Scientist: The target is an N-acetyltransferase domain-containing protein from Roseateles: MGCAALTVRQSVDRARSLALIERAAAFEVTGGVTVNDLVNGCALFDVVDGEGRAVAAFALRVDQFEAGRQLSVTAAGGEGDNGATEAMAAWCERQAGEHIGARVLTCQTRRRGLVRRLERQGYRVTGYVLSKEI

The starting binder is a nanobody, numbered sequentially along its chain: QVQLVESGGGLVQAGGSLRLSCAASGYTFSNYAMGWFRQAPGKEREGVAAMSSNGLLPLYADSVKGRFTISRDKGKNTVYLQMDSLKPEDTATYYCAANNILTLDGSWDHWGQGTQVTVSS

Predicted complex (target, then binder):
């Protein structure tokens, strides 16, 4: 189904956006982190199809470090395999470069399939998160 | 004990400008997004513009992009809305709001009492 038909818009229905994110718990990497924890302090966006229906949603945060700005996708989720990852990535890259002036765009995931899809878009794995239950 | 106080509303001719201010008090809003919503008579309240807590990520409704600019003192509890090229359809009561999540959908936790903006033709 045509990836060119997917666009990104600001969330117009917070509850719907959060529900889409919650369906894919791929972005919490330690267990016990809720969607509300992941989106706290973030802006919400939807990936919409040609009929205006939200098929995926994601959360963004911008931070200023000494080396420059960082744009982070802190959570994302959706209703299936429809090109939403690629649409989100392209849109976020444009925002990072053209509008925010970010040095780097980051995300975290436990899903190897998502890692492979993002690597085809030029992302690199730059680290690992280690955890131990106490 | 959180209070949001808007100021700067008024009557202006189409094509003119106004600057709204909103100050938060009670306890620290350093971690909150702040933003502006508006409601015209007979219509639902709609998001206009919002800014992340650190002042780095603004959102705008499509209807105001290029005409309105939101800004925020760095980490302080004050947000501003510069409204340029005003149109009669911008006439509304404008509300300041604060929330943990940055959206324009109106599901925000804290609200001011509103300030009237009227744009005459």
């Amino acid at each position: 189904m045509g990836c060119a038909a997917l666009t990104v818009r600001q969330s117009v229905d917070r509850a719907r956006s959060l529900a889409l994110i919650e369906r894919a718990a791929a972005f919490e990497v330690t267990g016990g982190v809720t969607v509300n924890d992941l989106v706290n302090g973030c802006a919400l966006f939807d990936v919409v199809d040609g009929e205006g229906r939200a098929v995926a949603a994601f959360a963004l945060r911008v931070d200023q470090f000494e080396a420059g700005r960082q744009l982070s996708v802190t959570a994302a989720g959706g209703e299936g395999d429809n090109g939403a990852t690629e649409a989100m990535a392209a849109w976020c890259e444009r925002q990072a470069g053209e509008h925010i002036g970010a040095r780097v765009l980051t995300c975290q995931t436990r899903r190897r399939g998502l890692v492979r899809r993002l690597e085809r878009q030029g992302y690199r794995v730059t680290g690992y998160v280690l955890s131990k239950e106490i | 004990q959180v209070q949001l106080v808007e100021s700067g509303g008024g009557l202006v001719q189409a094509g003119g400008s106004l600057r709204l201010s909103c100050a938060a008090s009670g306890y620290t809003f350093s971690n909150y997004a702040m933003g502006w919503f508006r409601q015209a008579p007979g219509k639902e309240r709609e998001g206009v513009a919002a800014m992340s807590s650190n002042g780095l990520l603004p959102l705008y409704a499509d209807s105001v992009k290029g005409r309105f600019t939101i800004s925020r003192d760095k980490g302080k509890n004050t947000v501003y809305l510069q409204m340029d090229s005003l149109k009669p359809e911008d006439t509304a009561t404008y509300y300041c709001a604060a929330n943990n999540i940055l959206t324009l959908d109106g599901s925000w936790d804290h609200w001011g009492q509103g300030t009237q903006v009227t744009v005459s033709s």

Where does it sit?

Colleague: Its CDR3 pairs backbone to backbone with target G41, C42 and L44, and reaches V12 and R14. Its CDR2 lies against target Q10, A43, F45 and the V62 to Q64 strand. These structures and all the binding effects, however believable, are predictions rather than measurements.

Scientist: Each step is compared with the best design so far, the parent sequence. What does L59S in CDR2 do?

Colleague: Predicted affinity falls sharply. The leucine rests against target Q10, A43 and F45, and with serine the nanobody cannot be placed reliably. A small polar side chain probably leaves that largely hydrophobic patch uncovered.

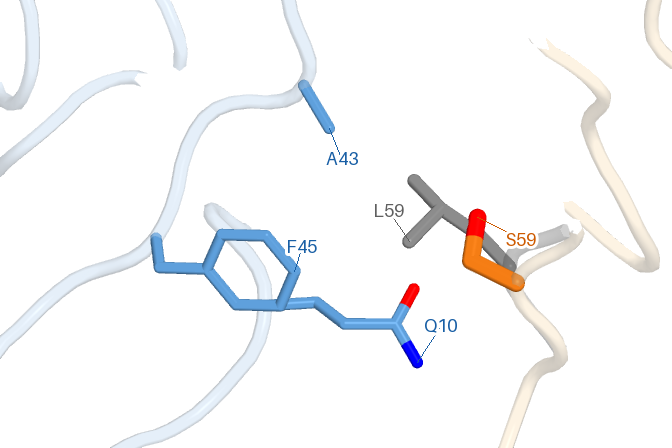
L59S, with the old side chain gray, the new one orange, and target Q10, A43 and F45 blue. These views use one predicted model apiece and draw its polar contacts as dashes; the discussion ignores those that don't recur across predictions.

Scientist: And L56I in CDR2 with L102W in CDR3?

Colleague: There is a large fall in predicted affinity. Binder L56 covers target V62, D63 and Q64, while L102 touches target A43 amid the backbone pairing. No dependable complex emerges. Tryptophan may be too bulky, but either mutation could be responsible.

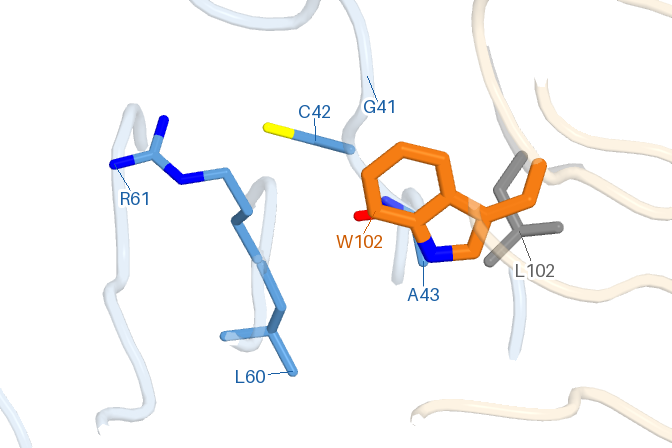
L102W beside target G41, C42, A43, L60 and R61.

Scientist: What about N100L in CDR3?

Colleague: Predicted affinity falls steeply. The asparagine's backbone hydrogen-bonds to that of target G41, and the variant's placement is uncertain. Leucine could form the same bond, so this contact doesn't explain the loss.

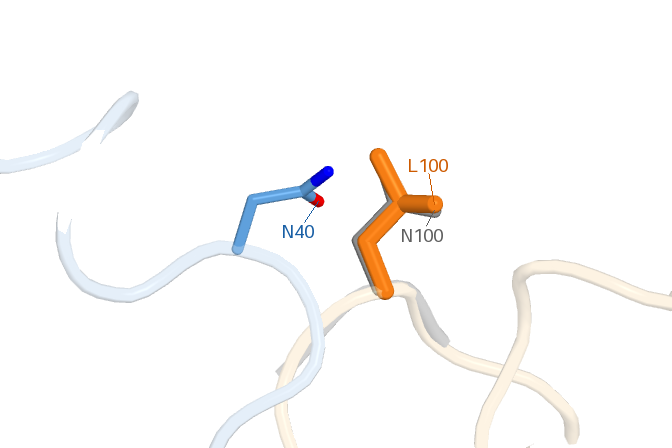
N100L beside target N40.

Scientist: How does L102N fare?

Colleague: Predicted affinity falls a long way. Leucine pairs with the backbone of target C42 and L44 and leans on A43; asparagine yields no trustworthy arrangement. Hydrophobic cover may help hold that pairing together.

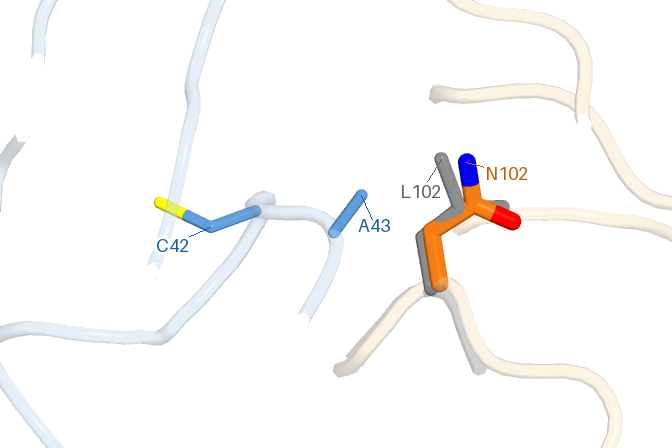
L102N with target C42 and A43.

Scientist: Back in CDR2, what does L56W do?

Colleague: It brings a heavy fall in predicted affinity. Leucine's fit along target V62 to Q64 gives way to an unresolved binding mode, perhaps because the indole needs more room.

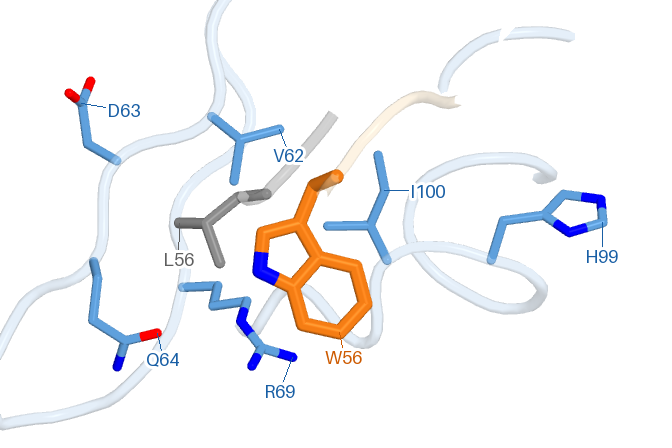
L56W with target V62, D63, Q64, R69, H99 and I100.

Scientist: Suppose L59I comes with I101M in CDR3?

Colleague: Predicted affinity falls. Methionine keeps isoleucine's contacts with target V39 and L44 and adds R14 and L18, while binder D105 gains a salt bridge to R14. However, binder I59 loses target A43 and only grazes Q10 and F45. That may outweigh the gains, though the mutations aren't separated.

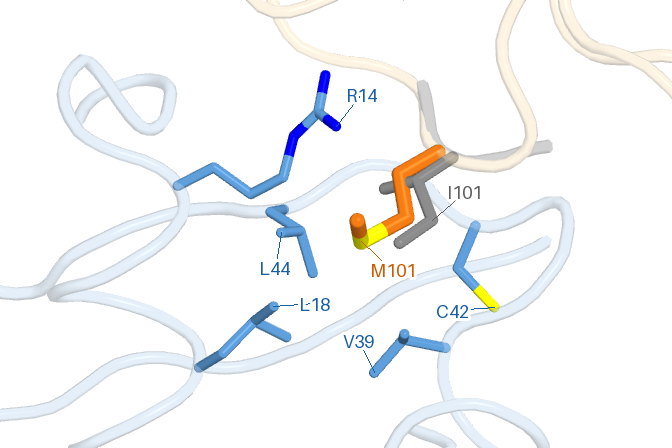
I101M among target R14, L18, V39, C42 and L44.

Scientist: What about N99Q and L102R, both in CDR3?

Colleague: Predicted affinity falls far below the parent sequence's. Binder N99 only brushes target R14, whereas L102 sits on target A43. The variant has no reliable placement. A long, charged arginine may suit that spot poorly, but N99Q could contribute.

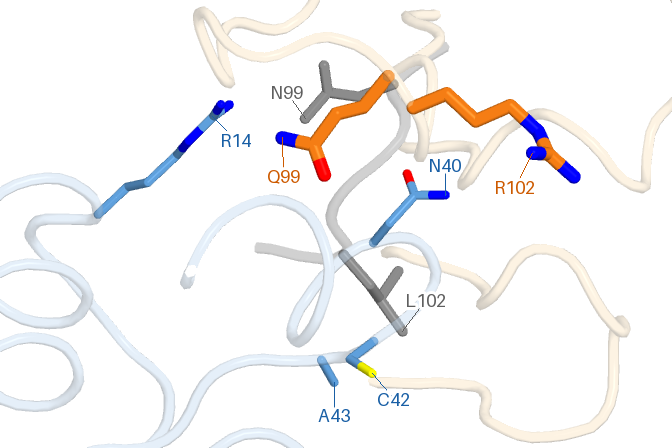
N99Q and L102R with target R14, N40, C42 and A43.

Scientist: And L57S in CDR2 with S107T in CDR3?

Colleague: The fall in predicted affinity is large. Binder L57 contacts target V62, and the backbone of S107 hydrogen-bonds to target R14. Where the variant sits is unclear. Lost hydrophobic contact or threonine's extra branch could each be the cause.

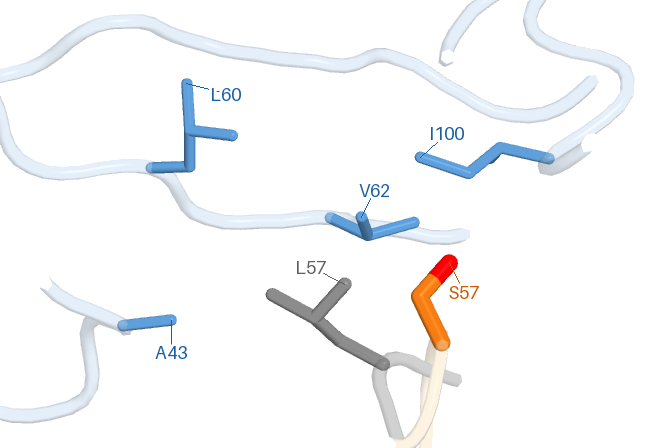
L57S near target A43, L60, V62 and I100.

Scientist: What happens with D105E in CDR3?

Colleague: Predicted affinity falls markedly. Aspartate nestles against target V12 and hydrogen-bonds to the backbone of R14, while glutamate gives no convincing complex. The charge is unchanged, so length probably matters.

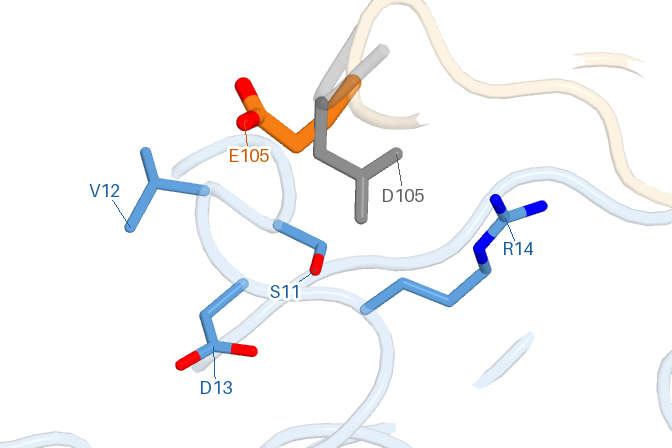
D105E beside target S11, V12, D13 and R14.

Scientist: How about L56F?

Colleague: Predicted affinity falls sharply. No well-defined interface replaces leucine's contacts with target V62 to Q64. Taken with tryptophan, this suggests that aromatic rings fit badly here.

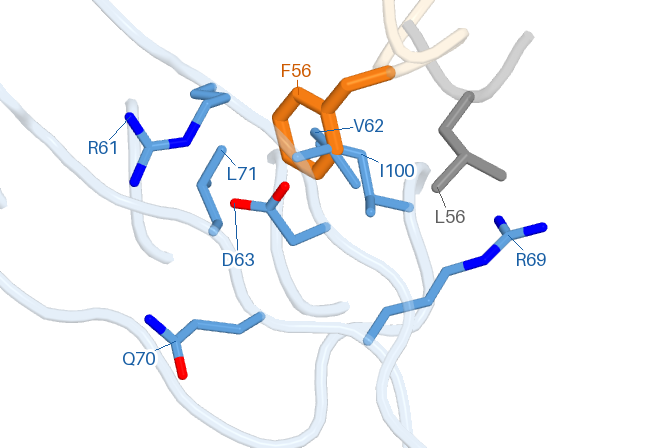
L56F near target R61, V62, D63 and R69.

Scientist: What does T103D in CDR3 do?

Colleague: Predicted affinity rises, and this becomes the parent sequence. Threonine touches target L44; aspartate instead meets S11 and forms a salt bridge with R14, a plausible source of the gain. Binder L104 also picks up contact with target Q10 and a backbone bond to S11. In exchange, binder L59 loses target A43, and binder D105 sits near the like-charged target D13.

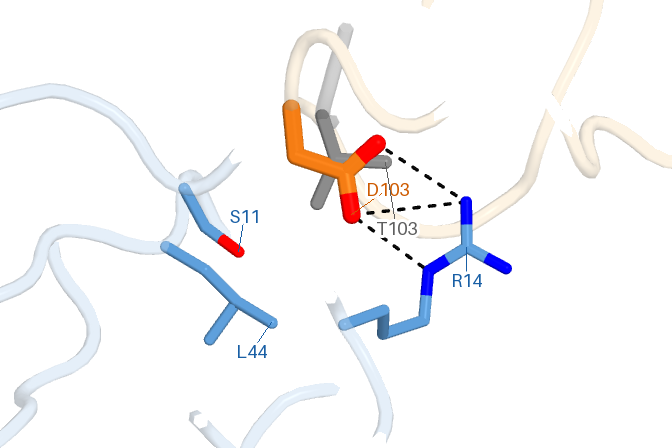
T103D with target S11, R14 and L44.

Scientist: And N100K together with L102I?

Colleague: The pair makes predicted affinity rise, and both carry forward. Lysine keeps the backbone bond to target G41 and lies against N40, replacing a hydrogen bond that asparagine makes in the parent sequence. Isoleucine preserves the pairing and the contact with target A43, and adds packing against C42. Binder S107 loses its backbone bond to target R14. Staying aliphatic at 102 may suit the site, but neither mutation can be credited alone.

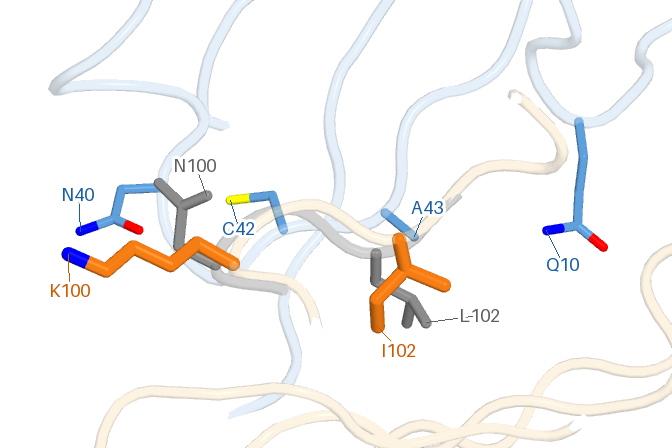
N100K and L102I with target Q10, N40, C42 and A43.

Scientist: What about N54E in CDR2 with L104I in CDR3?

Colleague: Predicted affinity falls steeply. Binder N54 hydrogen-bonds to the backbone of target V62, while L104 touches target Q10 and V12 and pairs with S11. The new contacts can't be trusted. Added charge or branching near the backbone might be to blame.

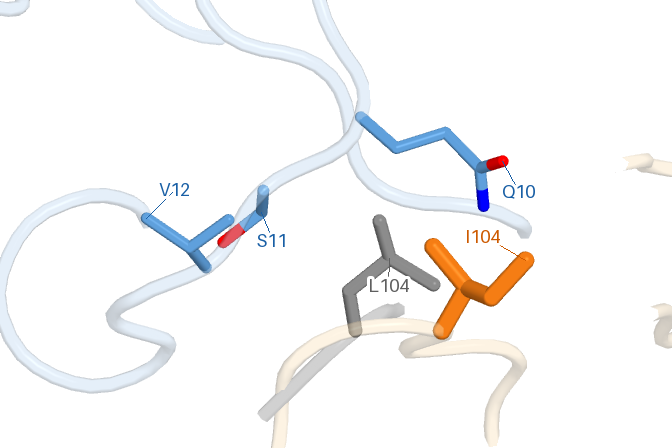
L104I beside target Q10, S11 and V12.

Scientist: How do D103E and S107L do together?

Colleague: They produce a large fall in predicted affinity. Both original residues engage target R14, D103 by its salt bridge and S107 now by a side-chain hydrogen bond. The variant's position is unresolved. Leucine lacks serine's hydroxyl, and glutamate may overreach, but this step can't distinguish the effects.

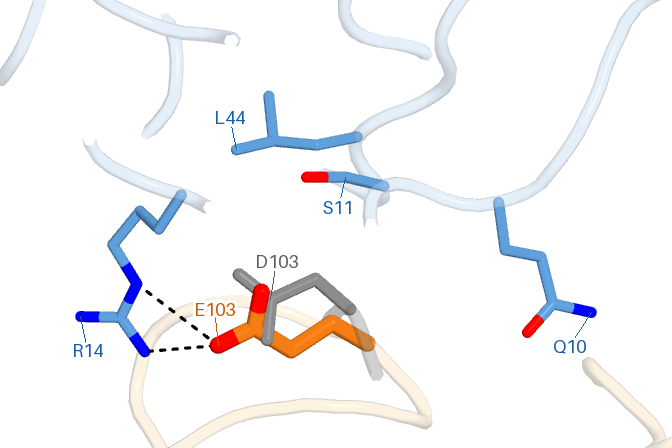
D103E with target Q10, S11, R14 and L44.

Scientist: And L104N?

Colleague: Predicted affinity rises, giving a new parent sequence. Asparagine retains the contact with target Q10 and the backbone bond to S11 but leaves V12, and binder I102 stops packing against target C42. Those losses don't explain a gain. Possibly a polar amide is more comfortable beside target Q10 and S11.

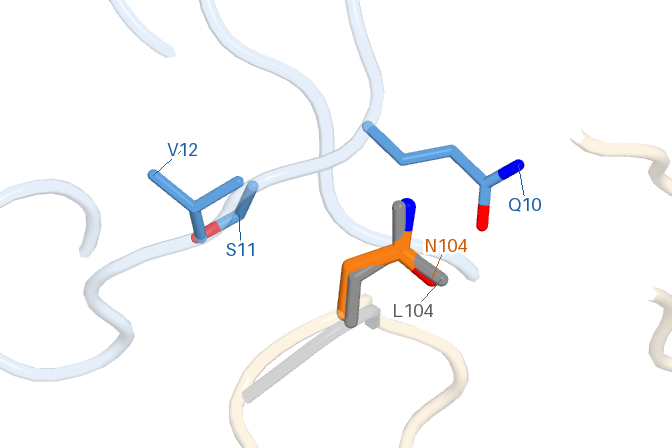
L104N beside target Q10, S11 and V12.

Scientist: What does N54D do?

Colleague: Predicted affinity falls heavily. Asparagine bonds to the backbone of target V62, and aspartate leaves no credible placement. The amide probably donates a hydrogen to a carbonyl, which neither aspartate nor glutamate normally can.

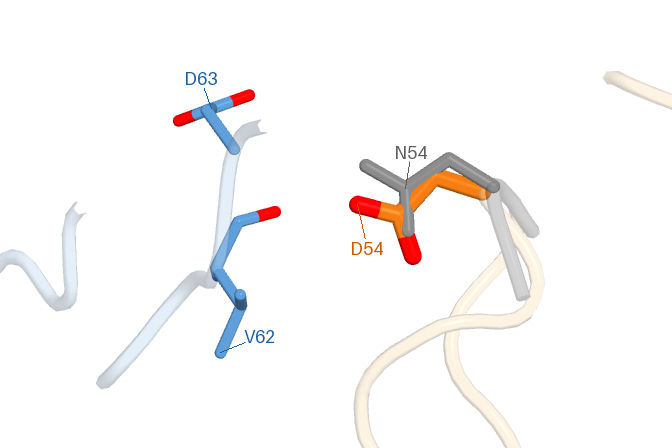
N54D near target V62 and D63.

Scientist: What about K100Q?

Colleague: Predicted affinity holds about level, so lysine stays. In this parent sequence it makes just the backbone bond to target G41; glutamine keeps that and touches N40. Positive charge seems unnecessary, although the leucine result suggests that polarity matters.

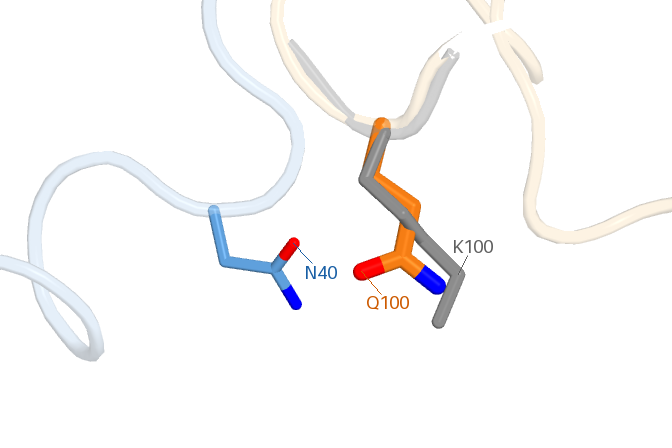
K100Q beside target N40.

Scientist: Which design comes out best overall?

Colleague: The one carrying N100K, L102I, T103D and L104N, with a confidently modelled interface and predicted affinity far above the start: QVQLVESGGGLVQAGGSLRLSCAASGYTFSNYAMGWFRQAPGKEREGVAAMSSNGLLPLYADSVKGRFTISRDKGKNTVYLQMDSLKPEDTATYYCAANKIIDNDGSWDHWGQGTQVTVSS

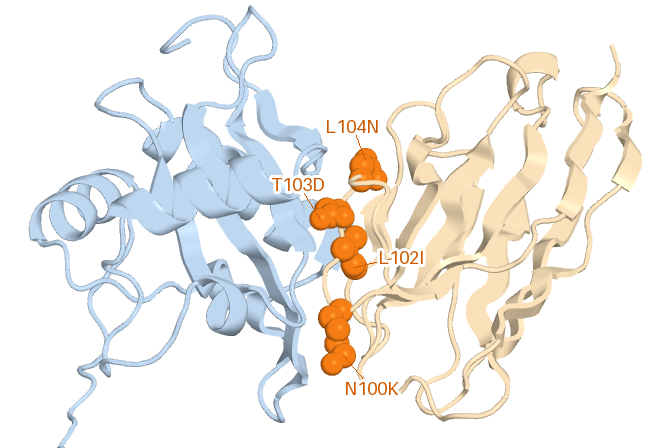
The final complex, with the target pale blue, the binder pale orange and the side chains that differ from the start as orange spheres.

Scientist: So what does this target want from a binder?

Colleague: The predictions favor a CDR3 that pairs with the target's backbone at G41, C42, L44 and S11. That goes with a polar residue at binder position 100, a hydrophobic one at 101 against target V39, and leucine or isoleucine at 102 over target A43. Facing target Q10 to R14, they favor short polar side chains: binder D103 for the salt bridge, supported by N104, D105 and S107. In CDR2, they favor N54's amide and the leucines at 56, 57 and 59, which cover target V62 to Q64, Q10 and F45.

They argue against acids at binder position 54, aromatics at 56, serine at 59, leucine at 100, asparagine at 102 and a longer acid at 105. Bulk or charge at 102 and a longer acid at 103 also look unfavorable, though that evidence comes only from paired mutations.